Side-chain swaps in a nanobody against ribosomal protein uL13

The target is archaeal large ribosomal subunit protein uL13: MSGMNIDGDNMILGRMANEVAQYLLAGQNVTIVNAEKVIITGNKENIFKRFKHRTDLSDRANPTHGPFFPKTPARIVRRTIRGMLPWRKPSGRAAYRRLRVFEGVPETLDGTDFTKIENADGARLGTHKIMRVDELSRYLRGE

The starting binder is a nanobody of 113 residues: QVQLVESGGGLVQPGRSLRLSCAASGYISDGDTMAWYRQAPGKQRELVASIILPFLEDYADSVKGRFTISRDNGKNTVYLQMNSLKPEDTAVYYCNVRSLGYWGQGTQVTVSS

A model of the two together, with the target as the first chain:
């Protein structure tokens, strides 16, 4: 079965996830490396404020059950892709099982050729504000 | 079953603003992507804006800086604020939740002198 090996470095999270979701639905296995280096566009301070506000509301409304956000870079990427699959259907769950995401490049993949997704490449961004997924991860973990 | 209802479309002059709303009648989780798409006559449906991981926003290049997607906290409503409208923004705008695979009926936006 053919597979795709994607370098997440400097890939825009939402755009990469959308393309990966399509590959998965088409039956391809997809491996993503360098999840921590994936980027998010937008104002970092505003994003952090929104996560903080969400956490405060959850504590009040359901004090024993706060909102569960994925906190590691690999999980953040995986959960974003899951959100773009019809995972409540068997076909979406099967697609999701074809996905593997790693932080860095595992030794078992040493020497593998990884590609970039052109539509998601951060190189096409001009003066946009960006934040790396590892920055979001550190914030969610309480750095 | 989740139903999606778009509203807020209309006829406006170039340079004006509109605000679209999309109300979902069922449960939408924090992990579900909510998005706006548009389809002009004779063209394929294109992604306009999305919200992922409840607060992360992504925009098509053609609308960045002019359009803002937002989600009401604790409600199943997503909005698209469209500023500085241009004739090329004329389309039927659809709300979508990717995990559910459902589309609304759409709301027409027409930008014309």
């Amino acid at each position: 079965m053919s597979g795709m090996n994607i370098d997440g470095d400097n890939m825009i999270l939402g755009r990469m996830a959308n393309e990966v979701a399509q590959y998965l639905l088409a039956g391809q296995n997809v491996t993503i490396v360098n999840a921590e280096k994936v980027i998010i566009t937008g104002n970092k301070e505003n994003i952090f404020k929104r996560f903080k506000h969400r956490t405060d509301l959850s504590d009040r409304a359901n004090p024993t059950h706060g909102p569960f956000f994925p906190k590691t870079p690999a999980r953040i990427v995986r959960r974003t892709i899951r959100g773009m699959l019809p995972w409540r259907k068997p076909s979406g769950r099967a697609a999701y099982r074809r996905l593997r995401v790693f932080e860095g490049v595992p030794e078992t993949l040493d020497g593998t050729d990884f590609t970039k997704i052109e539509n998601a490449d951060g190189a096409r961004l001009g003066t946009h504000k960006i934040m790396r997924v590892d920055e979001l991860s550190r914030y969610l973990r309480g750095e | 079953q989740v139903q999606l209802v778009e509203s807020g479309g209309g006829l406006v002059q170039p340079g004006r603003s509109l605000r679209l709303s999309c109300a979902a009648s069922g449960y939408i989780s924090d992990g579900d992507t909510m998005a706006w798409y548009r389809q002009a006559p004779g063209k394929q449906r294109e992604l306009v804006a999305s919200i992922i991981l409840p607060f992360l926003e992504d925009y098509a290049d053609s609308v960045k800086g002019r359009f803002t997607i937002s989600r009401d906290n604790g409600k199943n409503t997503v909005y698209l604020q469209m500023n500085s409208l241009k004739p090329e923004d004329t389309a039927v705008y659809y709300c979508n939740v990717r995990s559910l695979g459902y589309w609304g009926q759409g709301t027409q936006v027409t930008v014309s002198s």

The target site combines nonpolar side chains, including Leu13, Ile40, Ile47, Phe51, Phe69 and Met84, with the positive charges of Arg15, Arg50 and Arg54 and a loop running from Leu85 to Lys89. The binder meets it with three loops, CDR1, CDR2 and CDR3, and some framework residues. Numbering is sequential along each chain and follows no antibody scheme.

Every structure and binding verdict here comes from computation, not experiment. Each mutant is built on the baseline, the best design so far.

1. Binder Asp30, in CDR1, forms a salt bridge with target Arg54. Is the Asp30→Ile mutant a poorer binder than the baseline? Result: Yes, it is predicted to be poorer. It cannot be placed reliably on the target, so its contacts are unknown. A greasy side chain may be ill suited to this charged neighbourhood.

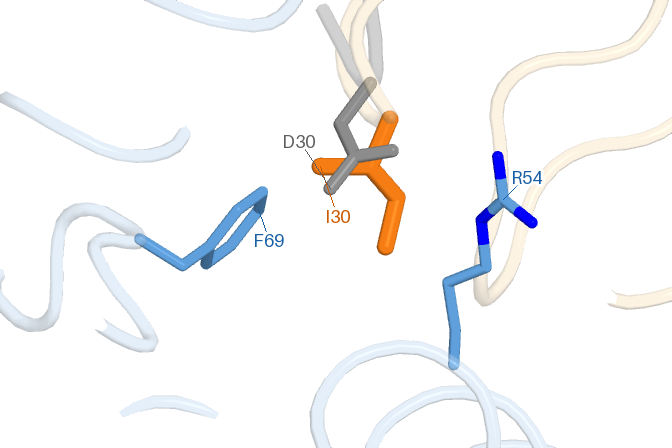
Asp30→Ile near target Arg54 and Phe69, with the old side chain gray, the new one orange and target residues blue. Each close-up shows one of several predicted models, with close polar atoms joined by dashes; some don't hold up in repeat predictions, and the text doesn't count them.

2. Binder Pro54, in CDR2, rests on target Phe69, while Arg98, in CDR3, hydrogen-bonds to target Asn18 and touches Met84. Is the mutant with Pro54→Leu and Arg98→Pro better, worse or the same? Result: Better, by prediction, and it becomes the baseline. Leu54 and Pro98 keep the nonpolar contacts, though position 98 loses its hydrogen bond. Binder Gly101 gains a backbone hydrogen bond to target Lys89, and binder Thr33 trades its backbone bond with target Gly83 for packing. Removing a positive charge near a basic surface may help, but neither swap is tested alone.

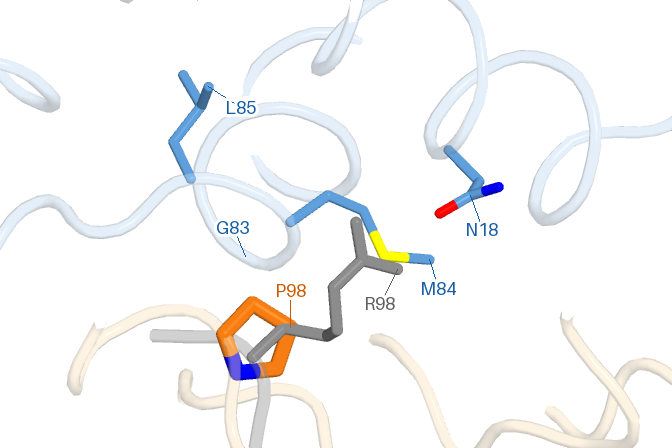
Arg98→Pro beside target Asn18, Gly83, Met84 and Leu85.

3. Binder Asp30 still pairs with target Arg54. What does Asp30→Glu do to affinity? Result: It raises predicted affinity, and Glu30 joins the baseline. The salt bridge persists, while binder Phe55 loses a backbone hydrogen bond to target Arg50. The contacts do not explain the gain.

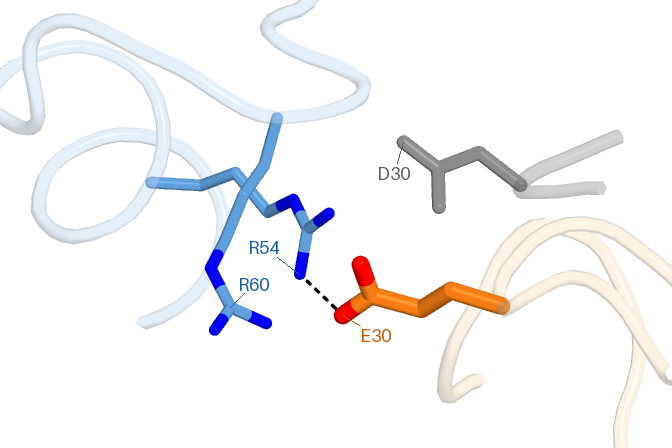
Asp30→Glu with target Arg54 and Arg60.

4. In CDR2, binder Leu53 touches target Phe69, Leu56 lies against target Ile40 and Ile47, and the Tyr59 backbone bonds to target Arg15. In CDR3, Ser99 pairs backbones with target Leu85, Trp87 and Arg88. Where do Leu53→Gly, Leu56→Val, Tyr59→Ala and Ser99→Val together leave binding? Result: Behind the baseline, as modelled. Ala59 and Val99 keep most of the backbone bonds, but Gly53 has no stable partner and Val56 only grazes target Arg50. Binder Glu30 and Thr33 also lose contacts. Shrinking the leucines plausibly costs nonpolar packing.

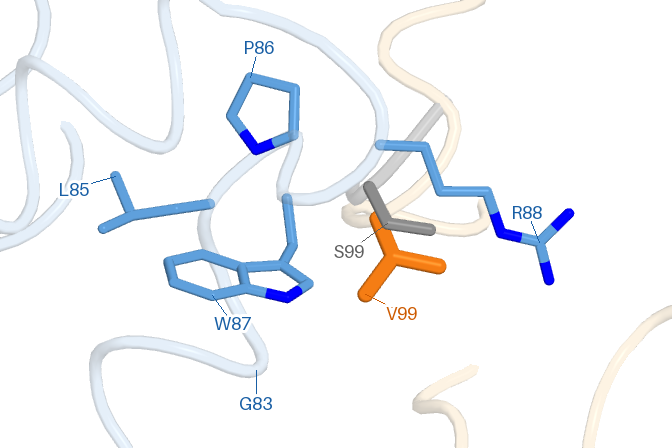
Ser99→Val alongside target Gly83 and Leu85 through Arg88.

5. Binder Ile28 brushes target Arg88, with which binder Asp32 forms a salt bridge. Binder Asp58 touches target Gly14 and bonds to the Arg15 backbone, and the binder's Gly101 backbone bonds to target Lys89. Do Ile28→Asp, Asp32→Glu, Asp58→Tyr and Gly101→Trp make a poorer binder? Result: Yes, far poorer in the prediction. Glu32 keeps the bridge, but Asp28 finds no lasting contact. Tyr58 leans on target Arg15 and Asn18, and Trp101 skims target Pro86 and Lys89, both without the old hydrogen bonds. Framework Tyr37 and Leu47 lose target Asn18, suggesting that the new rings disturb a close fit.

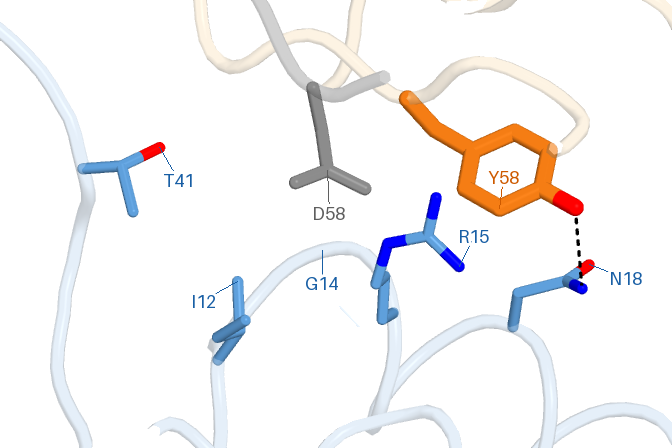
Asp58→Tyr among target Ile12, Gly14, Arg15, Asn18 and Thr41.

6. Binder Asp32 pairs with target Arg88, and binder Phe55 sits against target Ile47, Arg50 and Phe51. Is binding better, worse or the same with Asp32→Thr and Phe55→Leu? Result: Predicted to be worse. Thr32 has no steady partner. Leu55 gains a backbone bond to target Arg50 but no longer reaches Ile47, and binder Leu53 leaves target Phe69. The missing charge, the missing ring or both could be responsible.

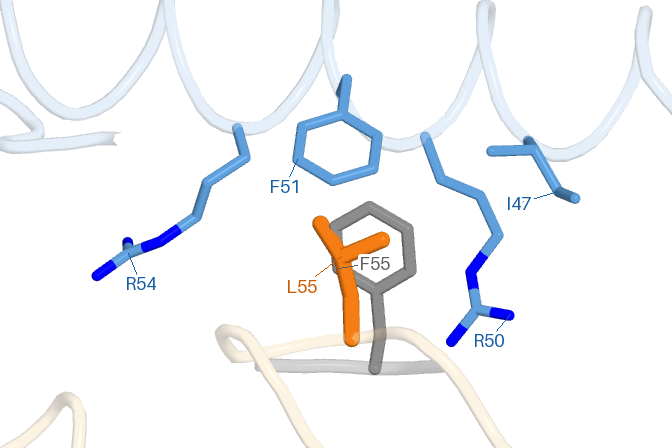
Phe55→Leu against target Ile47, Arg50, Phe51 and Arg54.

7. Binder Asp32 bridges to target Arg88, Ser50 just reaches target Met84, Leu53 meets target Phe69, and Leu56 covers target Ile40 and Ile47. What do Asp32→Glu, Ser50→Phe, Leu53→His and Leu56→Tyr do to affinity? Result: They lower computed affinity. Glu32 and His53 keep their partners, and Phe50 presses on target Gly14 and Met84. Tyr56 leaves target Ile47 and gains Leu13 and Gly14. Binder Glu30, Tyr37 and Ile52 lose contacts, and binder Lys64 nears the like charge of target Arg15. The added bulk may shift the whole binder.

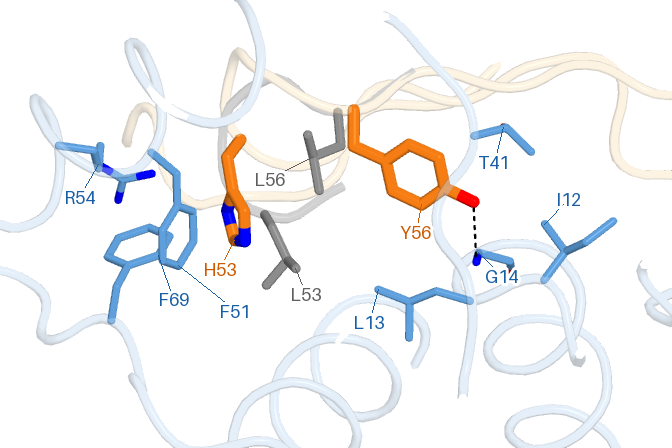
Leu56→Tyr and Leu53→His with target Leu13, Gly14, Phe51 and Phe69.

8. Binder Leu56 nestles against target Ile40 and Ile47. Where does the Leu56→Met mutant stand? Result: Far behind the baseline in predicted binding. Met56 touches target Leu13 and Ile40 but not Ile47, while binder Ile52 loses target Leu13 and binder Leu54 loses target Phe69. Methionine is also nonpolar, so this spot appears to need leucine's particular length and branching.

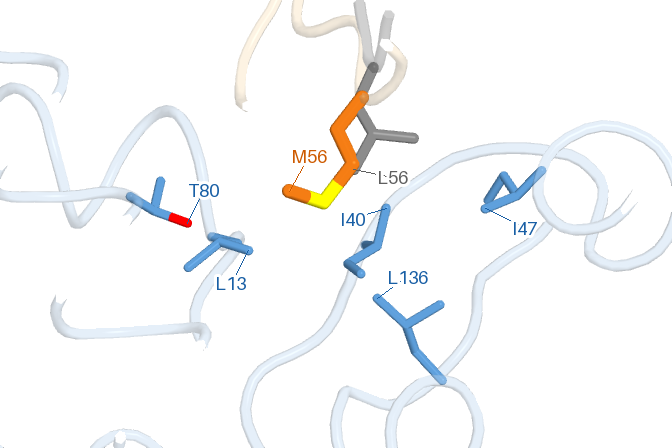
Leu56→Met amid target Leu13, Ile40, Ile47, Thr80 and Leu136.

9. Binder Leu54 lies on target Arg54 and Phe69. Is the Leu54→Tyr mutant a poorer binder? Result: No, it is predicted to be about equivalent, and Leu54 stays. Tyrosine keeps both partners and adds target Pro67, and binder Phe55 regains its backbone bond to target Arg50. There seems to be room for a ring, but extra contact need not bring a gain.

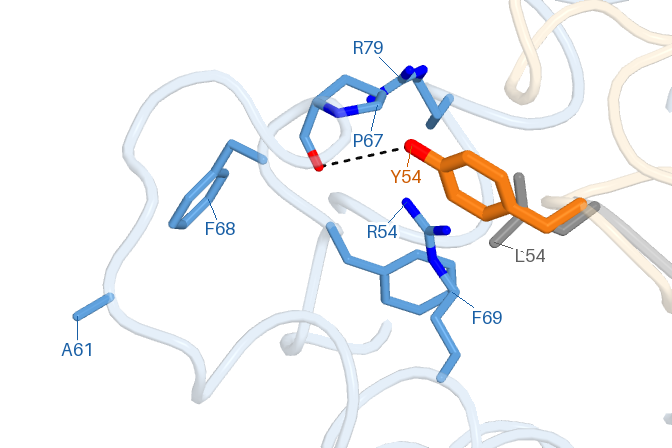
Leu54→Tyr near target Arg54, Pro67, Phe69 and Arg79.

10. Binder Glu30 forms a salt bridge with target Arg54. Is the charge reversal Glu30→Arg better, worse or the same? Result: About the same in modelled binding, so Glu30 remains. Arg30 settles on target Ser58. In CDR2, new backbone bonds to target Arg50 and Arg54 accompany lost packing on target Leu13 and Ile47. The salt bridge looks dispensable, perhaps because other contacts compensate.

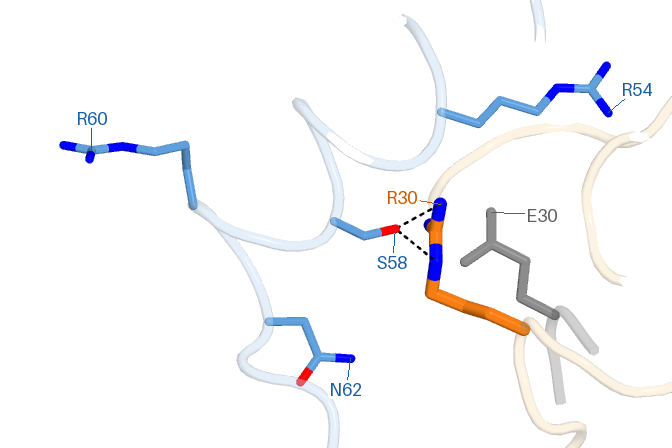
Glu30→Arg with target Arg54, Ser58, Arg60 and Asn62.

11. Binder Ile28 and Ser29 graze target Arg88, binder Leu100 rests on it, and binder Ser99 pairs backbones with target Leu85, Trp87 and Arg88. What do Ile28→Thr, Ser29→Lys, Ser99→Ala and Leu100→Ile do to affinity? Result: They raise expected affinity, and all four enter the baseline. Thr28 has no steady contact, Lys29 sits near the like charge of target Arg88, Ala99 loses the bond to target Leu85, and Ile100 only brushes target Arg88 and Lys89. These contacts do not account for the improvement.

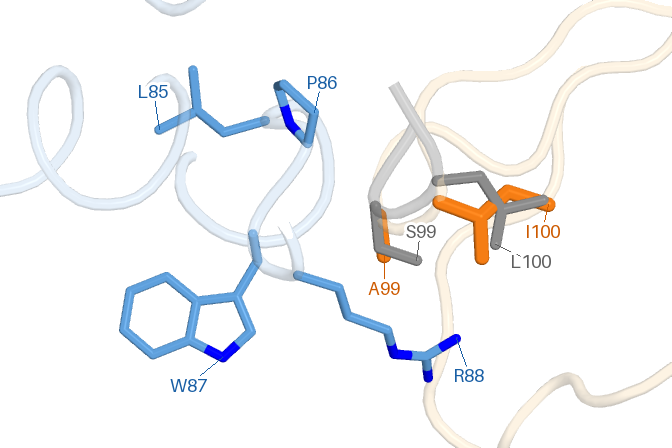
Ser99→Ala and Leu100→Ile along target Leu85 through Arg88.

12. Binder Ile52, in CDR2, touches target Leu13 and Thr80. Where does the Ile52→Leu mutant stand? Result: Behind the baseline in computed binding. Leu52 keeps target Thr80 but loses Leu13, although binder Phe55 gains target Arg54. The two side chains are isomers, so branching next to the backbone probably gives the better fit.

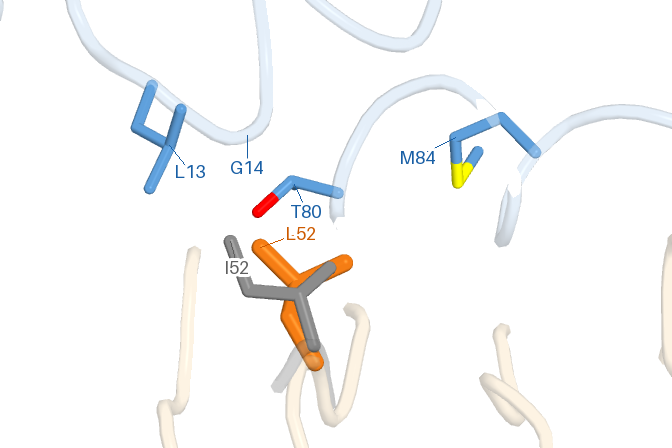
Ile52→Leu beside target Leu13, Gly14, Thr80 and Met84.

13. Binder Leu53 contacts target Phe69 and Arg79, and binder Ala99 pairs backbones with target Trp87 and Arg88. Do Leu53→Ile and Ala99→Ser make a poorer binder? Result: Yes, the prediction is poorer. Ile53 exchanges target Arg79 for Thr80, while Ser99 recovers the bond to target Leu85 and leans on Trp87. Altered branching or the added hydroxyl might be the cost, but the two cannot be separated.

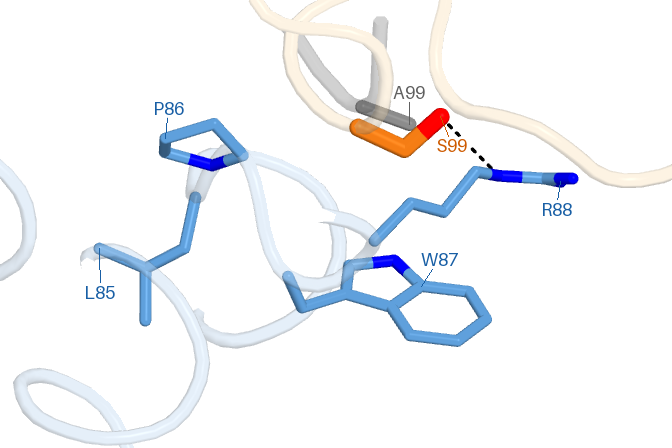
Ala99→Ser next to target Leu85, Pro86, Trp87 and Arg88.

14. Binder Ser50 skims target Met84, Leu53 meets target Phe69 and Arg79, and Asp58 and Tyr59 both hydrogen-bond with target Arg15. Is binding better, worse or the same with Ser50→Met, Leu53→Tyr, Asp58→Asn and Tyr59→Asp? Result: Far worse, as predicted. Met50 reaches target Gly14 and Met84, and Asp59 keeps its backbone bond, but Tyr53 loses target Arg79 and Asn58 loses its hydrogen bond. Binder Thr33, Ile52 and Leu56 each give up packing, so the larger side chains may be unseating their neighbours.

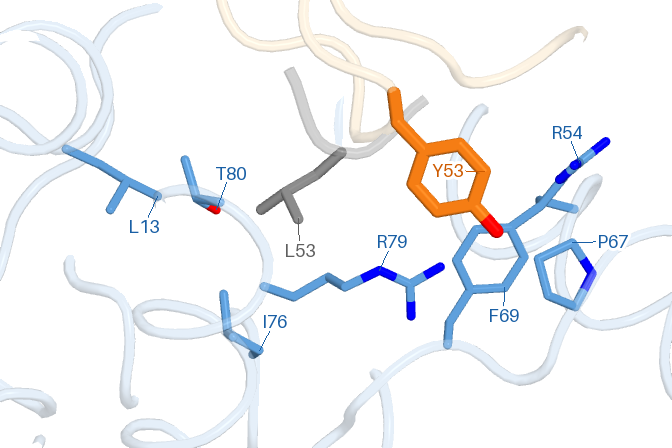
Leu53→Tyr among target Phe69, Ile76, Arg79 and Thr80.

15. Binder Ile52 lies on target Leu13 and Thr80, Glu57 grazes target Thr41 and Arg50, Pro98 touches target Met84, and Ala99 bonds to target Trp87 and Arg88. What do Ile52→Ala, Glu57→Ile, Pro98→Arg and Ala99→Ser do to affinity? Result: They sharply lower predicted affinity. No trustworthy arrangement of the complex emerges. Trimming Ile52 is one suspect, given its sensitivity to leucine, but any of the swaps may contribute.

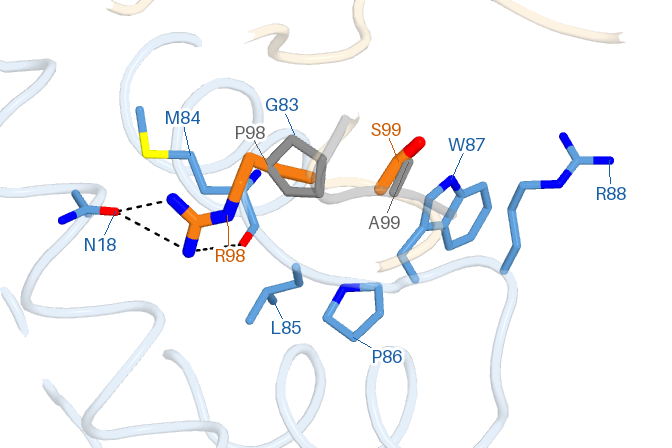
Ala99→Ser and Pro98→Arg with target Asn18 and Gly83 through Arg88.

16. Binder Ile100 lightly touches target Arg88 and Lys89. Where does the Ile100→Leu mutant stand? Result: About level with the baseline in modelled binding, and Ile100 is retained. Leucine makes the same light contacts, while binder Ala99 trades its backbone bond to target Arg88 for packing on Trp87 and Arg88. The swap at position 100 therefore seems unlikely to explain the gain in mutant 11.

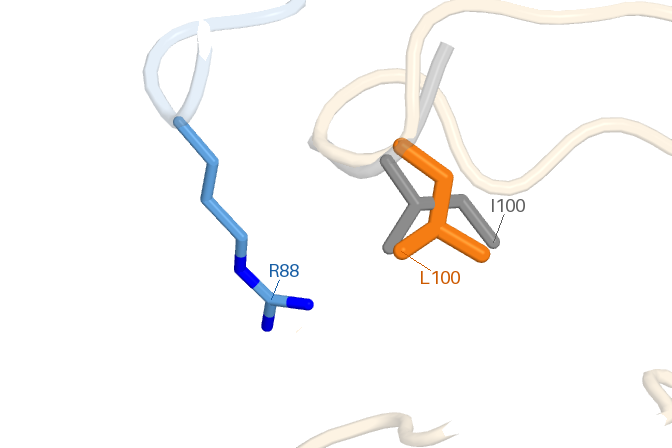
Ile100→Leu beside target Arg88.

17. Binder Ile52 contacts target Leu13 and Thr80, and binder Pro98 rests on target Met84. Is the mutant with Ile52→Asn and Pro98→Leu a poorer binder? Result: Yes, much poorer by prediction. Its placement is too uncertain to give contacts. A polar amide may suit the nonpolar patch badly, and losing proline may loosen CDR3.

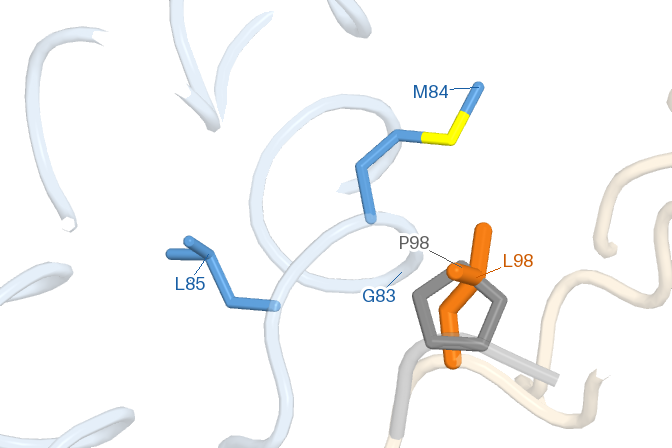
Pro98→Leu near target Gly83, Met84 and Leu85.

18. Binder Glu30 pairs with target Arg54. What does Glu30→Asp do to affinity? Result: Nothing meaningful; predicted affinity holds steady, and the baseline is unchanged. Asp30 keeps the salt bridge, and binder Ala99 gains packing on target Trp87. Glutamate's advantage in mutant 3 may depend on the surrounding sequence.

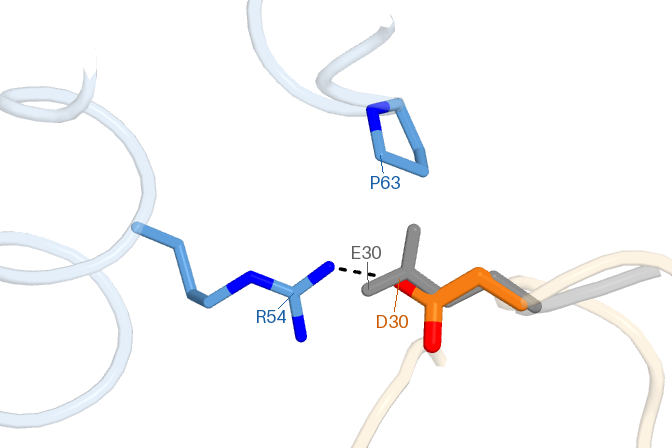
Glu30→Asp with target Arg54 and Pro63.

The best design overall is mutant 11, which carries Ile28→Thr, Ser29→Lys, Asp30→Glu, Pro54→Leu, Arg98→Pro, Ser99→Ala and Leu100→Ile. It is predicted to bind far better than the start, with a confidently modelled interface.

Its sequence is: QVQLVESGGGLVQPGRSLRLSCAASGYTKEGDTMAWYRQAPGKQRELVASIILLFLEDYADSVKGRFTISRDNGKNTVYLQMNSLKPEDTAVYYCNVPAIGYWGQGTQVTVSS

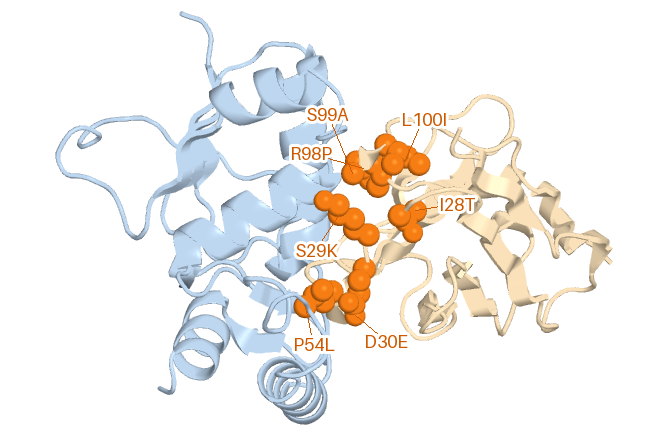
The final complex, with the target pale blue, the binder pale orange and side chains that differ from the start as orange spheres.

What, then, does this target want from a binder? The predictions favor a closely fitted, nonpolar CDR2. Single swaps make the clearest case for Ile52 against target Leu13 and Thr80, and for Leu56 against target Ile40 and Ile47. Combined swaps give weaker support to Leu53 on target Phe69 and Arg79, and to Phe55 on target Arg50 and Phe51. Binder position 54 accepts leucine or tyrosine.

Around that core, the favored designs keep binder Asp32 paired with target Arg88, Asp58 bonded to the backbone of target Arg15, and framework Tyr37 bonded to target Asn18. In CDR3, the best has Pro98 on target Met84 and a small Ala99 whose backbone pairs with target Trp87 and Arg88, though neither is tested alone. Binder position 30 tolerates either charge, and position 100 takes leucine or isoleucine.

The predictions argue against isoleucine at binder position 30 and against reshaping positions 52 and 56, even conservatively. Less directly, they argue against bulk at 50, 58 and 101, where new contacts come with losses elsewhere in the interface.